# A nanobody against a DUF7683 domain

The nanobody covers a lysine-bearing loop and the neighbouring strands of its target, a DUF7683 domain-containing protein from Nocardiaceae. The loop also offers a glycine and aliphatic side chains, while the strands present aromatic and acidic ones.

Target sequence: MNYLEAYDKKTGILVVEYPLHNVELTALKKMLGIDEGIEIYGCDVSPTQAATLGEYINKPFQVDETCDYQIGFHRE

Starting nanobody: QLQLVESGGGLVQAGGSLRLSCTASGSSRGMGWFRQGPGKEREFVAYIILSKDRTYYADSVKGRFTISRDNAKNTLYLQMNSLKSEDTAVYYCAAQSLGLPPELVWGKGTRVTVSS

A model of the two together, with the target as the first chain:
């Protein structure tokens, strides 16, 4: 499962993870402008990109300006 | 379960130095230090993201405190220099668990007292 991860800008502590539903890895790379051969996990996600990913979050989502965003993965 | 054991606290005069240690029983996303002064809420001091070796500091301690780790010993350090009376607090080691939801695990704390 791919996640949108929110990290506190001042502390670096992970605040929350949002599961990304109904979206494949290939599509995520295209949305983020990342070449197919490049690892997506740990890559920074801009506020505009994070807002776009809100479509794949199964609850209301608004970009938090106090956070930095990245893509994460959890298998179990 | 992830367990954290702090050491190194004590009494020190203003302008002095102390080094705190925290040994972790397992893996985490990151480790850091918080502190709680008398009559105050617990506040952030410093944090390191273990996978990226990236460090963060509260503005009040930048330039005076240095966070570091020894991966072989699974031990986190806080070097505190140029100590001030306002640094008097119980210092807590914290680590962020690898599970979901991402929660902080806390040590029991070590007391630092800075006398003038």
């Amino acid at each position: 499962m791919n996640y949108l991860e929110a990290y506190d800008k001042k502390t670096g502590i992970l605040v929350v993870e949002y599961p990304l539903h109904n979206v494949e890895l290939t599509a995520l790379k295209k949305m983020l402008g990342i070449d197919e051969g490049i690892e997506i996990y740990g890559c920074d996600v801009s506020p505009t990109q994070a807002a776009t990913l809100g479509e794949y979050i199964n609850k209301p989502f608004q970009v938090d300006e106090t956070c930095d965003y990245q893509i994460g993965f959890h298998r179990e | 379960q992830l367990q954290l054991v702090e050491s190194g606290g004590g009494l020190v005069q203003a302008g002095g130095s102390l080094r705190l240690s925290c040994t972790a029983s397992g893996s985490s996303r990151g480790m850091g230090w918080f502190r709680q002064g008398p009559g105050k809420e617990r506040e952030f001091v410093a944090y390191i993201i273990l996978s990226k070796d990236r460090t963060y500091y509260a503005d009040s301690v930048k330039g005076r405190f240095t966070i570091s780790r020894d991966n072989a010993k699974n031990t986190l350090y806080l070097q505190m220099n140029s100590l001030k009376s306002e640094d008097t607090a119980v210092y807590y080691c914290a680590a962020q668990s690898l599970g979901l939801p991402p929660e902080l695990v806390w040590g029991k704390g070590t007391r630092v007292t800075v006398s003038s």

All structures and binding effects described here are computed predictions, not experimental observations. Numbering runs sequentially along each chain rather than following an antibody scheme. Every mutation is in the binder, and each variant is compared with its parent, the best design up to that point.

## CDR2 and CDR3 around the target loop

Ser51→Asn leaves predicted affinity about level with the starting design. Neither side chain at this CDR2 position keeps a steady contact with the target. Binder Leu104 picks up a contact with target Ile13, without evident benefit, and the parent is retained.

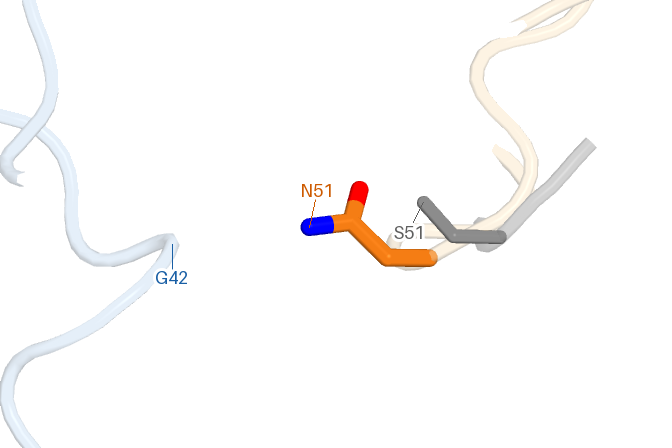
Ser51→Asn near target Gly42, with the old side chain in gray, the new one in orange and target residues in blue. Only one of the repeated predictions is pictured each time, with dashes for its possible hydrogen bonds; some don't hold up in repeat predictions, and the text doesn't count them.

Leu100→Thr, in CDR3, also ties with the parent in silico. Leucine rests against target Tyr3, Glu17 and His74, whereas the shorter threonine only grazes them, which suggests that this packing contributes little.

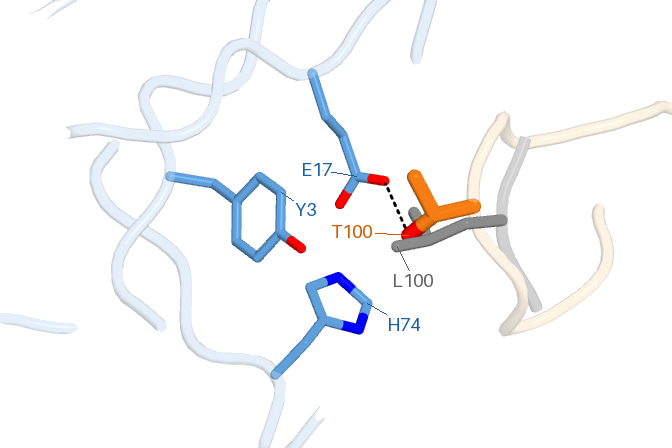
Leu100→Thr with target Tyr3, Glu17 and His74.

Leu50→Phe makes no appreciable difference to the prediction. Neither residue engages the target consistently, so the aromatic ring has no apparent partner. Elsewhere, binder Ile49 meets target Tyr7 and binder Lys52 forms a salt bridge with target Asp44, but the variant is not carried forward.

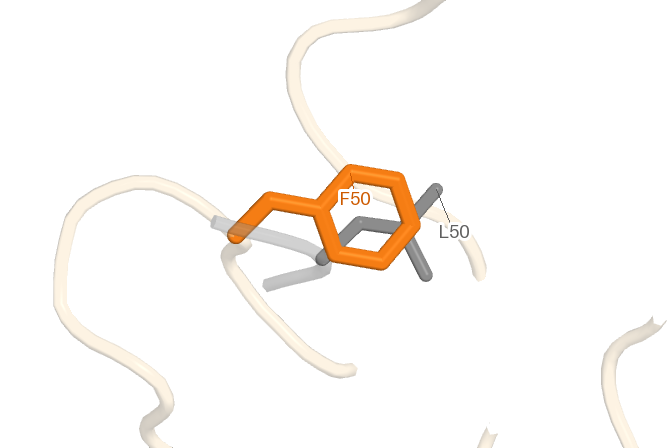
Leu50→Phe, with no target residue near enough to draw.

Gln96→Asp underperforms by a wide margin in silico. In the parent, this CDR3 glutamine lies against target Leu14 and hydrogen-bonds to its backbone; with aspartate, the model finds no reliable binding mode. Aspartate is shorter, negatively charged and lacks an amide donor, so it probably cannot reproduce that bond.

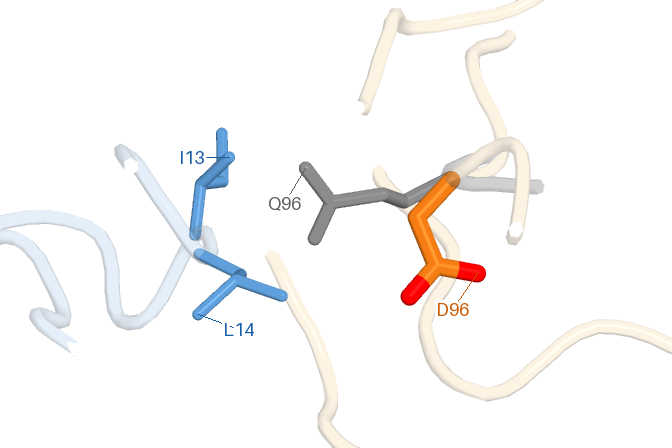
Gln96→Asp, overlaid on the parent's pose, with target Ile13 and Leu14.

Ile49→Leu comes out ahead in the prediction and becomes the new parent. This CDR2 side chain trades contact with target Gly12 for contact with Tyr7, and branching farther from the backbone may suit that aromatic ring. Binder Lys52 also gains a salt bridge with target Asp44, binder Tyr56 reaches target Lys10, and binder Pro102 meets target Glu17. The Tyr7 and Asp44 contacts appear without benefit in the Leu50→Phe variant, however, so their presence alone does not explain the gain.

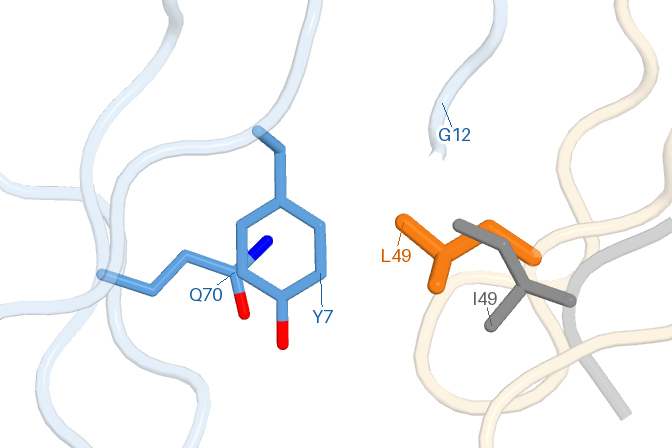
Ile49→Leu with target Tyr7, Gly12 and Gln70.

## The strand surface and the centre of the loop

With Arg29→Lys, predicted affinity stays close to that of the Leu49 parent. The CDR1 arginine forms salt bridges with target Glu5 and Glu17 and leans on Leu14. Lysine keeps the Glu5 and Leu14 contacts, so the bridge to Glu17 seems dispensable.

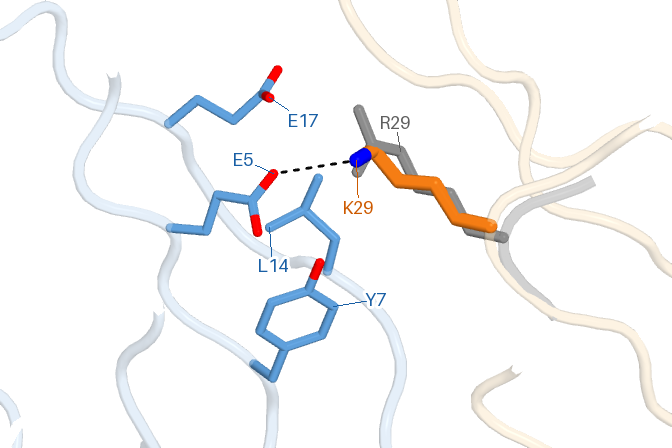
Arg29→Lys with target Glu5, Tyr7, Leu14 and Glu17.

The Leu100→Ile variant is about as likely to bind as the parent, by the model. Both isomers sit against target Tyr3 and His74, a patch that appears indifferent to where the side chain branches.

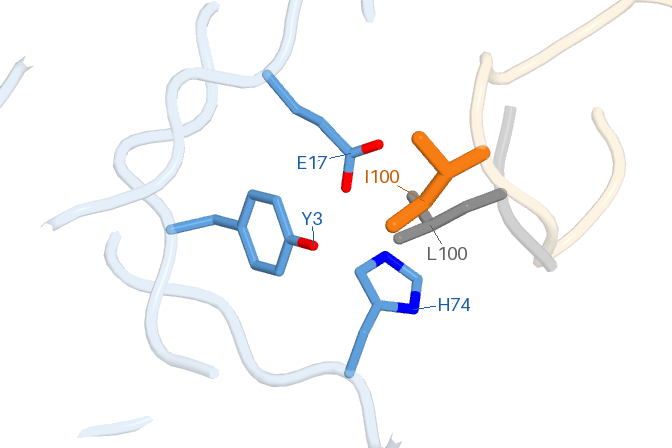
Leu100→Ile with target Tyr3, Glu17 and His74.

With Tyr47→Ile, predicted affinity falls sharply. The tyrosine, at the start of CDR2, covers target Gly12 and Ile13, while the variant cannot be placed on the target with confidence. Glycine leaves its backbone exposed to a flat ring, and a branched aliphatic group is probably a poor substitute.

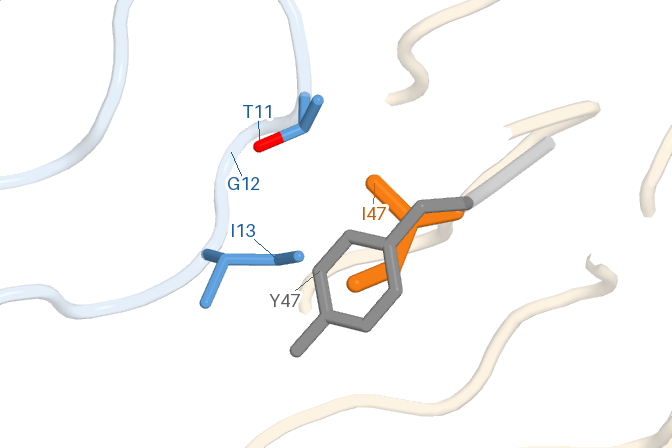
Tyr47→Ile with target Thr11, Gly12 and Ile13.

Gly99→Ile comes out even in the prediction. This CDR3 glycine only brushes target His74, and isoleucine makes no lasting contact, so the added hydrophobic bulk apparently goes unused.

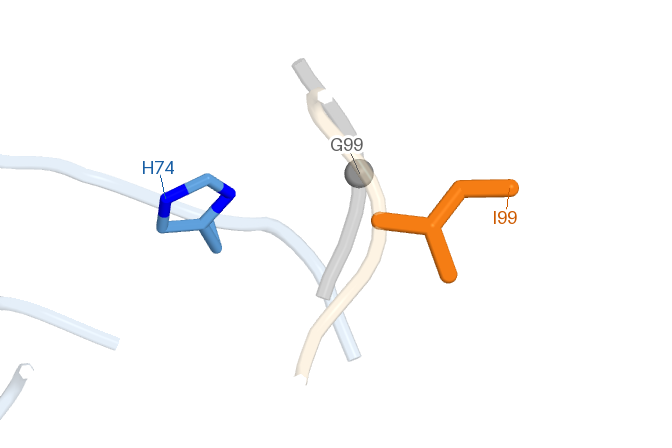
Gly99→Ile with target His74.

Tyr47→Val comes out far behind in the prediction. The ring over target Gly12 and Ile13 is removed, and no dependable complex emerges. Together with the isoleucine result, this suggests that hydrophobicity alone is insufficient here.

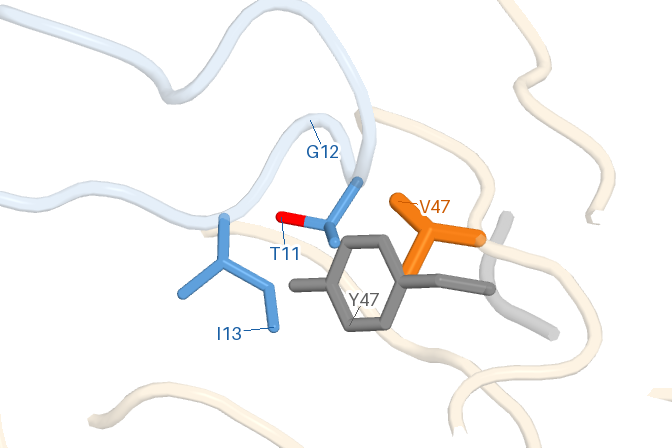
Tyr47→Val with target Thr11, Gly12 and Ile13.

Leu100→Met performs on a par with the parent in silico. The flexible methionine preserves leucine's contacts with target Tyr3 and His74 and finds no new partner.

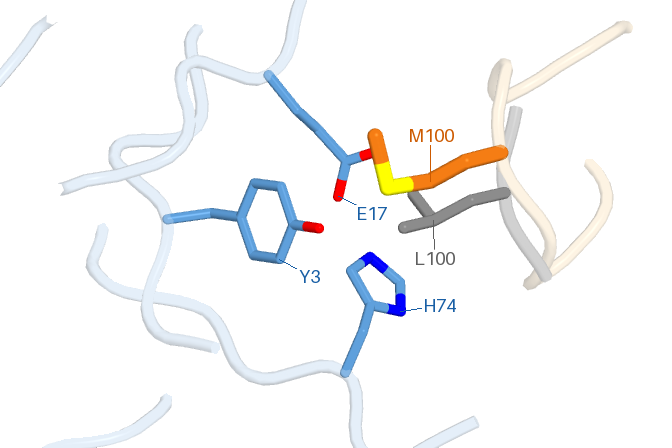
Leu100→Met with target Tyr3, Glu17 and His74.

## Along the target loop, from Lys9 to Leu14

Tyr56→Asp makes the nanobody much less likely to bind, by the model. This tyrosine, at the far end of CDR2, spans target Lys9, Lys10, Thr11 and Gly12, whereas the variant's placement is uncertain. An acid might seem a good match for the lysines, but broad packing along the loop appears to matter more than complementary charge.

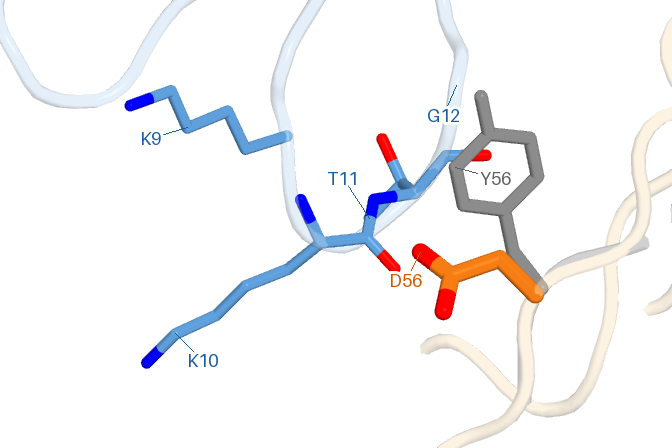
Tyr56→Asp, overlaid on the parent's pose, with target Lys9, Lys10, Thr11 and Gly12.

Tyr47→Phe leaves predicted affinity essentially unchanged. Phenylalanine covers target Gly12 and Ile13 as tyrosine does. Set beside isoleucine and valine, it points to the aromatic ring as the important feature and the hydroxyl as optional. The parent keeps Tyr47.

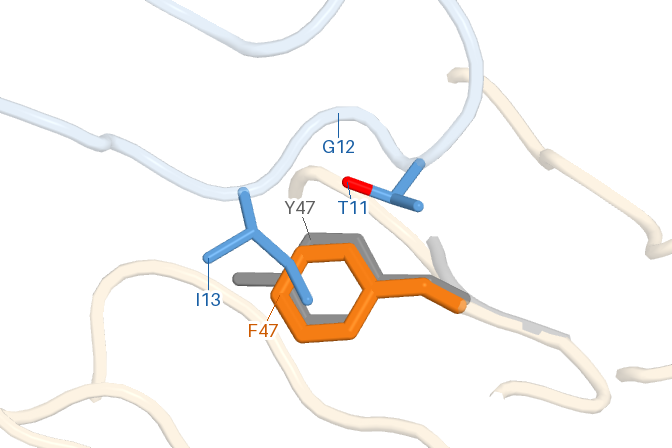
Tyr47→Phe with target Thr11, Gly12 and Ile13.

Gln96→Phe underperforms severely in silico. Glutamine's packing and backbone hydrogen bond at target Leu14 give way to a poorly defined complex. Phenylalanine could in principle suit a leucine neighbour, but it cannot supply that bond and may be too bulky.

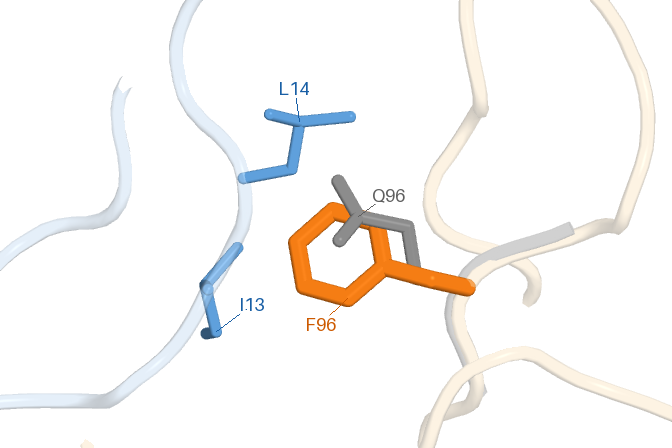
Gln96→Phe, overlaid on the parent's pose, with target Ile13 and Leu14.

With Gln96→Val, predicted affinity again falls steeply, and the model settles on no convincing arrangement. Valine is small, so excess bulk cannot be the common cause. Aspartate, phenylalanine and valine all lack glutamine's amide, which makes loss of the bond to the target Leu14 backbone the likeliest shared explanation.

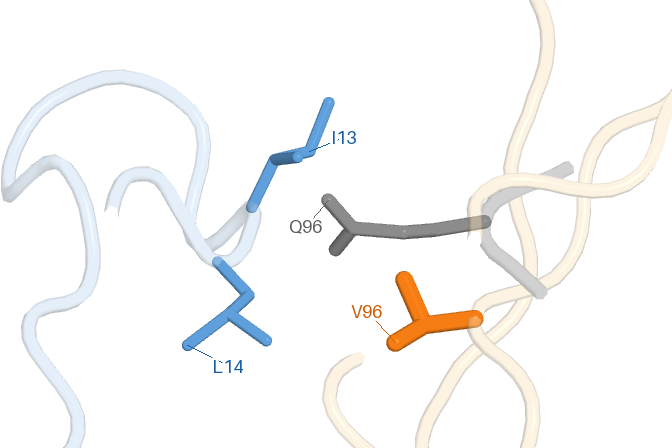
Gln96→Val with target Ile13 and Leu14.

## The flanks near target Glu17 and Asp44

Leu100→Ser neither gains nor loses appreciably in the prediction. Serine gives up packing against target Tyr3 and His74 and instead hydrogen-bonds to Glu17. The exchange may balance out, although the tolerance of threonine, isoleucine and methionine suggests that little depends on this side chain.

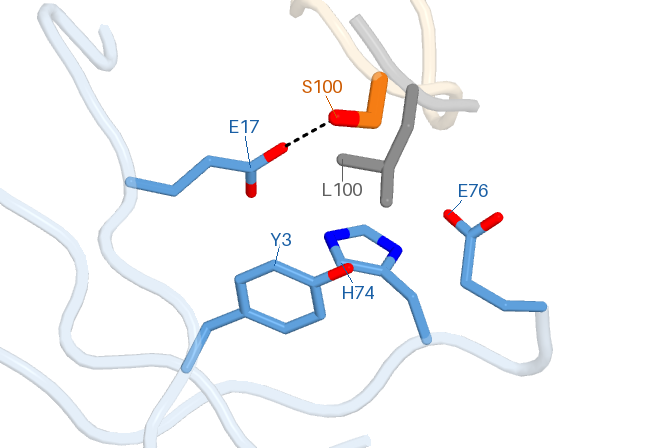
Leu100→Ser with target Tyr3, Glu17, His74 and Glu76.

Lys52→Gly comes out far behind the parent in the prediction. The CDR2 lysine hydrogen-bonds to the backbone of target Gly42, pairs with Asp44 and lies against Gln70; glycine holds none of these contacts. Binder Arg54 takes over the salt bridge to Asp44 without rescuing the variant. Lysine's particular fit therefore seems to matter beyond its charge, and glycine may also loosen the binder loop.

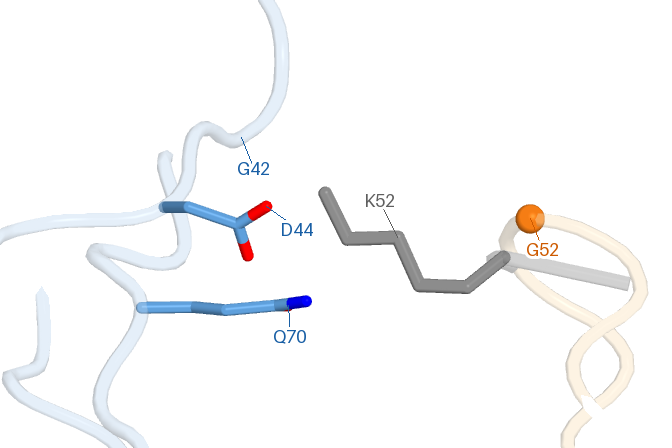
Lys52→Gly with target Gly42, Asp44 and Gln70.

Ser51→Asn, now made in the Leu49 parent, outperforms it in silico and is kept. Serine scarcely reaches target Gln70, whereas the longer asparagine forms a hydrogen bond with it. The same mutation has no steady contact and no clear effect in the starting design. Since the parents differ only at position 49, leucine there plausibly seats CDR2 so that the amide can reach its partner.

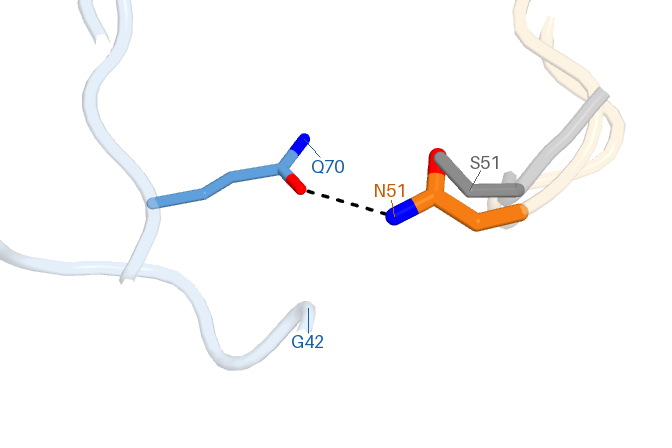
Ser51→Asn with target Gly42 and Gln70.

## The interface as a whole

The best design carries Ile49→Leu and Ser51→Asn. It comes out far ahead of the starting nanobody in the prediction, and its interface is modelled with confidence.

Final nanobody: QLQLVESGGGLVQAGGSLRLSCTASGSSRGMGWFRQGPGKEREFVAYILLNKDRTYYADSVKGRFTISRDNAKNTLYLQMNSLKSEDTAVYYCAAQSLGLPPELVWGKGTRVTVSS

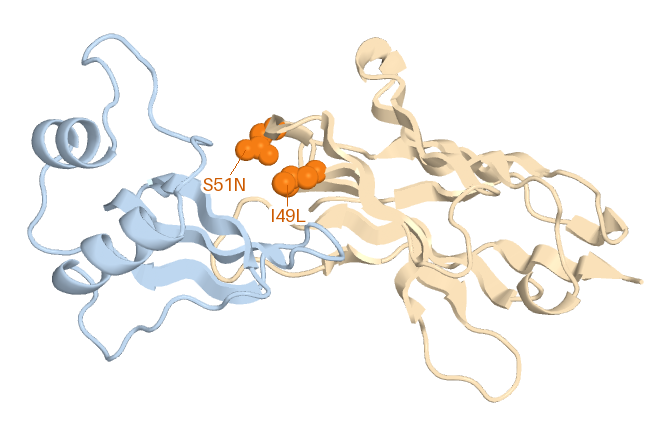
The final complex, with the target in pale blue, the binder in pale orange and the side chains that differ from the start as orange spheres.

The predictions favor a binder that grips the target loop from Lys9 to Leu14. That grip calls for an aromatic ring at binder position 47, either tyrosine or phenylalanine, over target Gly12 and Ile13. It also draws on binder Tyr56 along the loop and on binder Gln96, which bonds to the target Leu14 backbone. Beside the loop, the favored CDR2 has Leu49 against target Tyr7, Asn51 bonded to target Gln70, and Lys52 engaging target Gly42, Asp44 and Gln70.

Binder positions 50, 99 and 100 tolerate the replacements tried, and position 29 accepts either arginine or lysine. The changes to avoid, by the model, are branched aliphatic residues at 47, aspartate at 56, loss of the glutamine amide at 96 and removal of the lysine side chain at 52.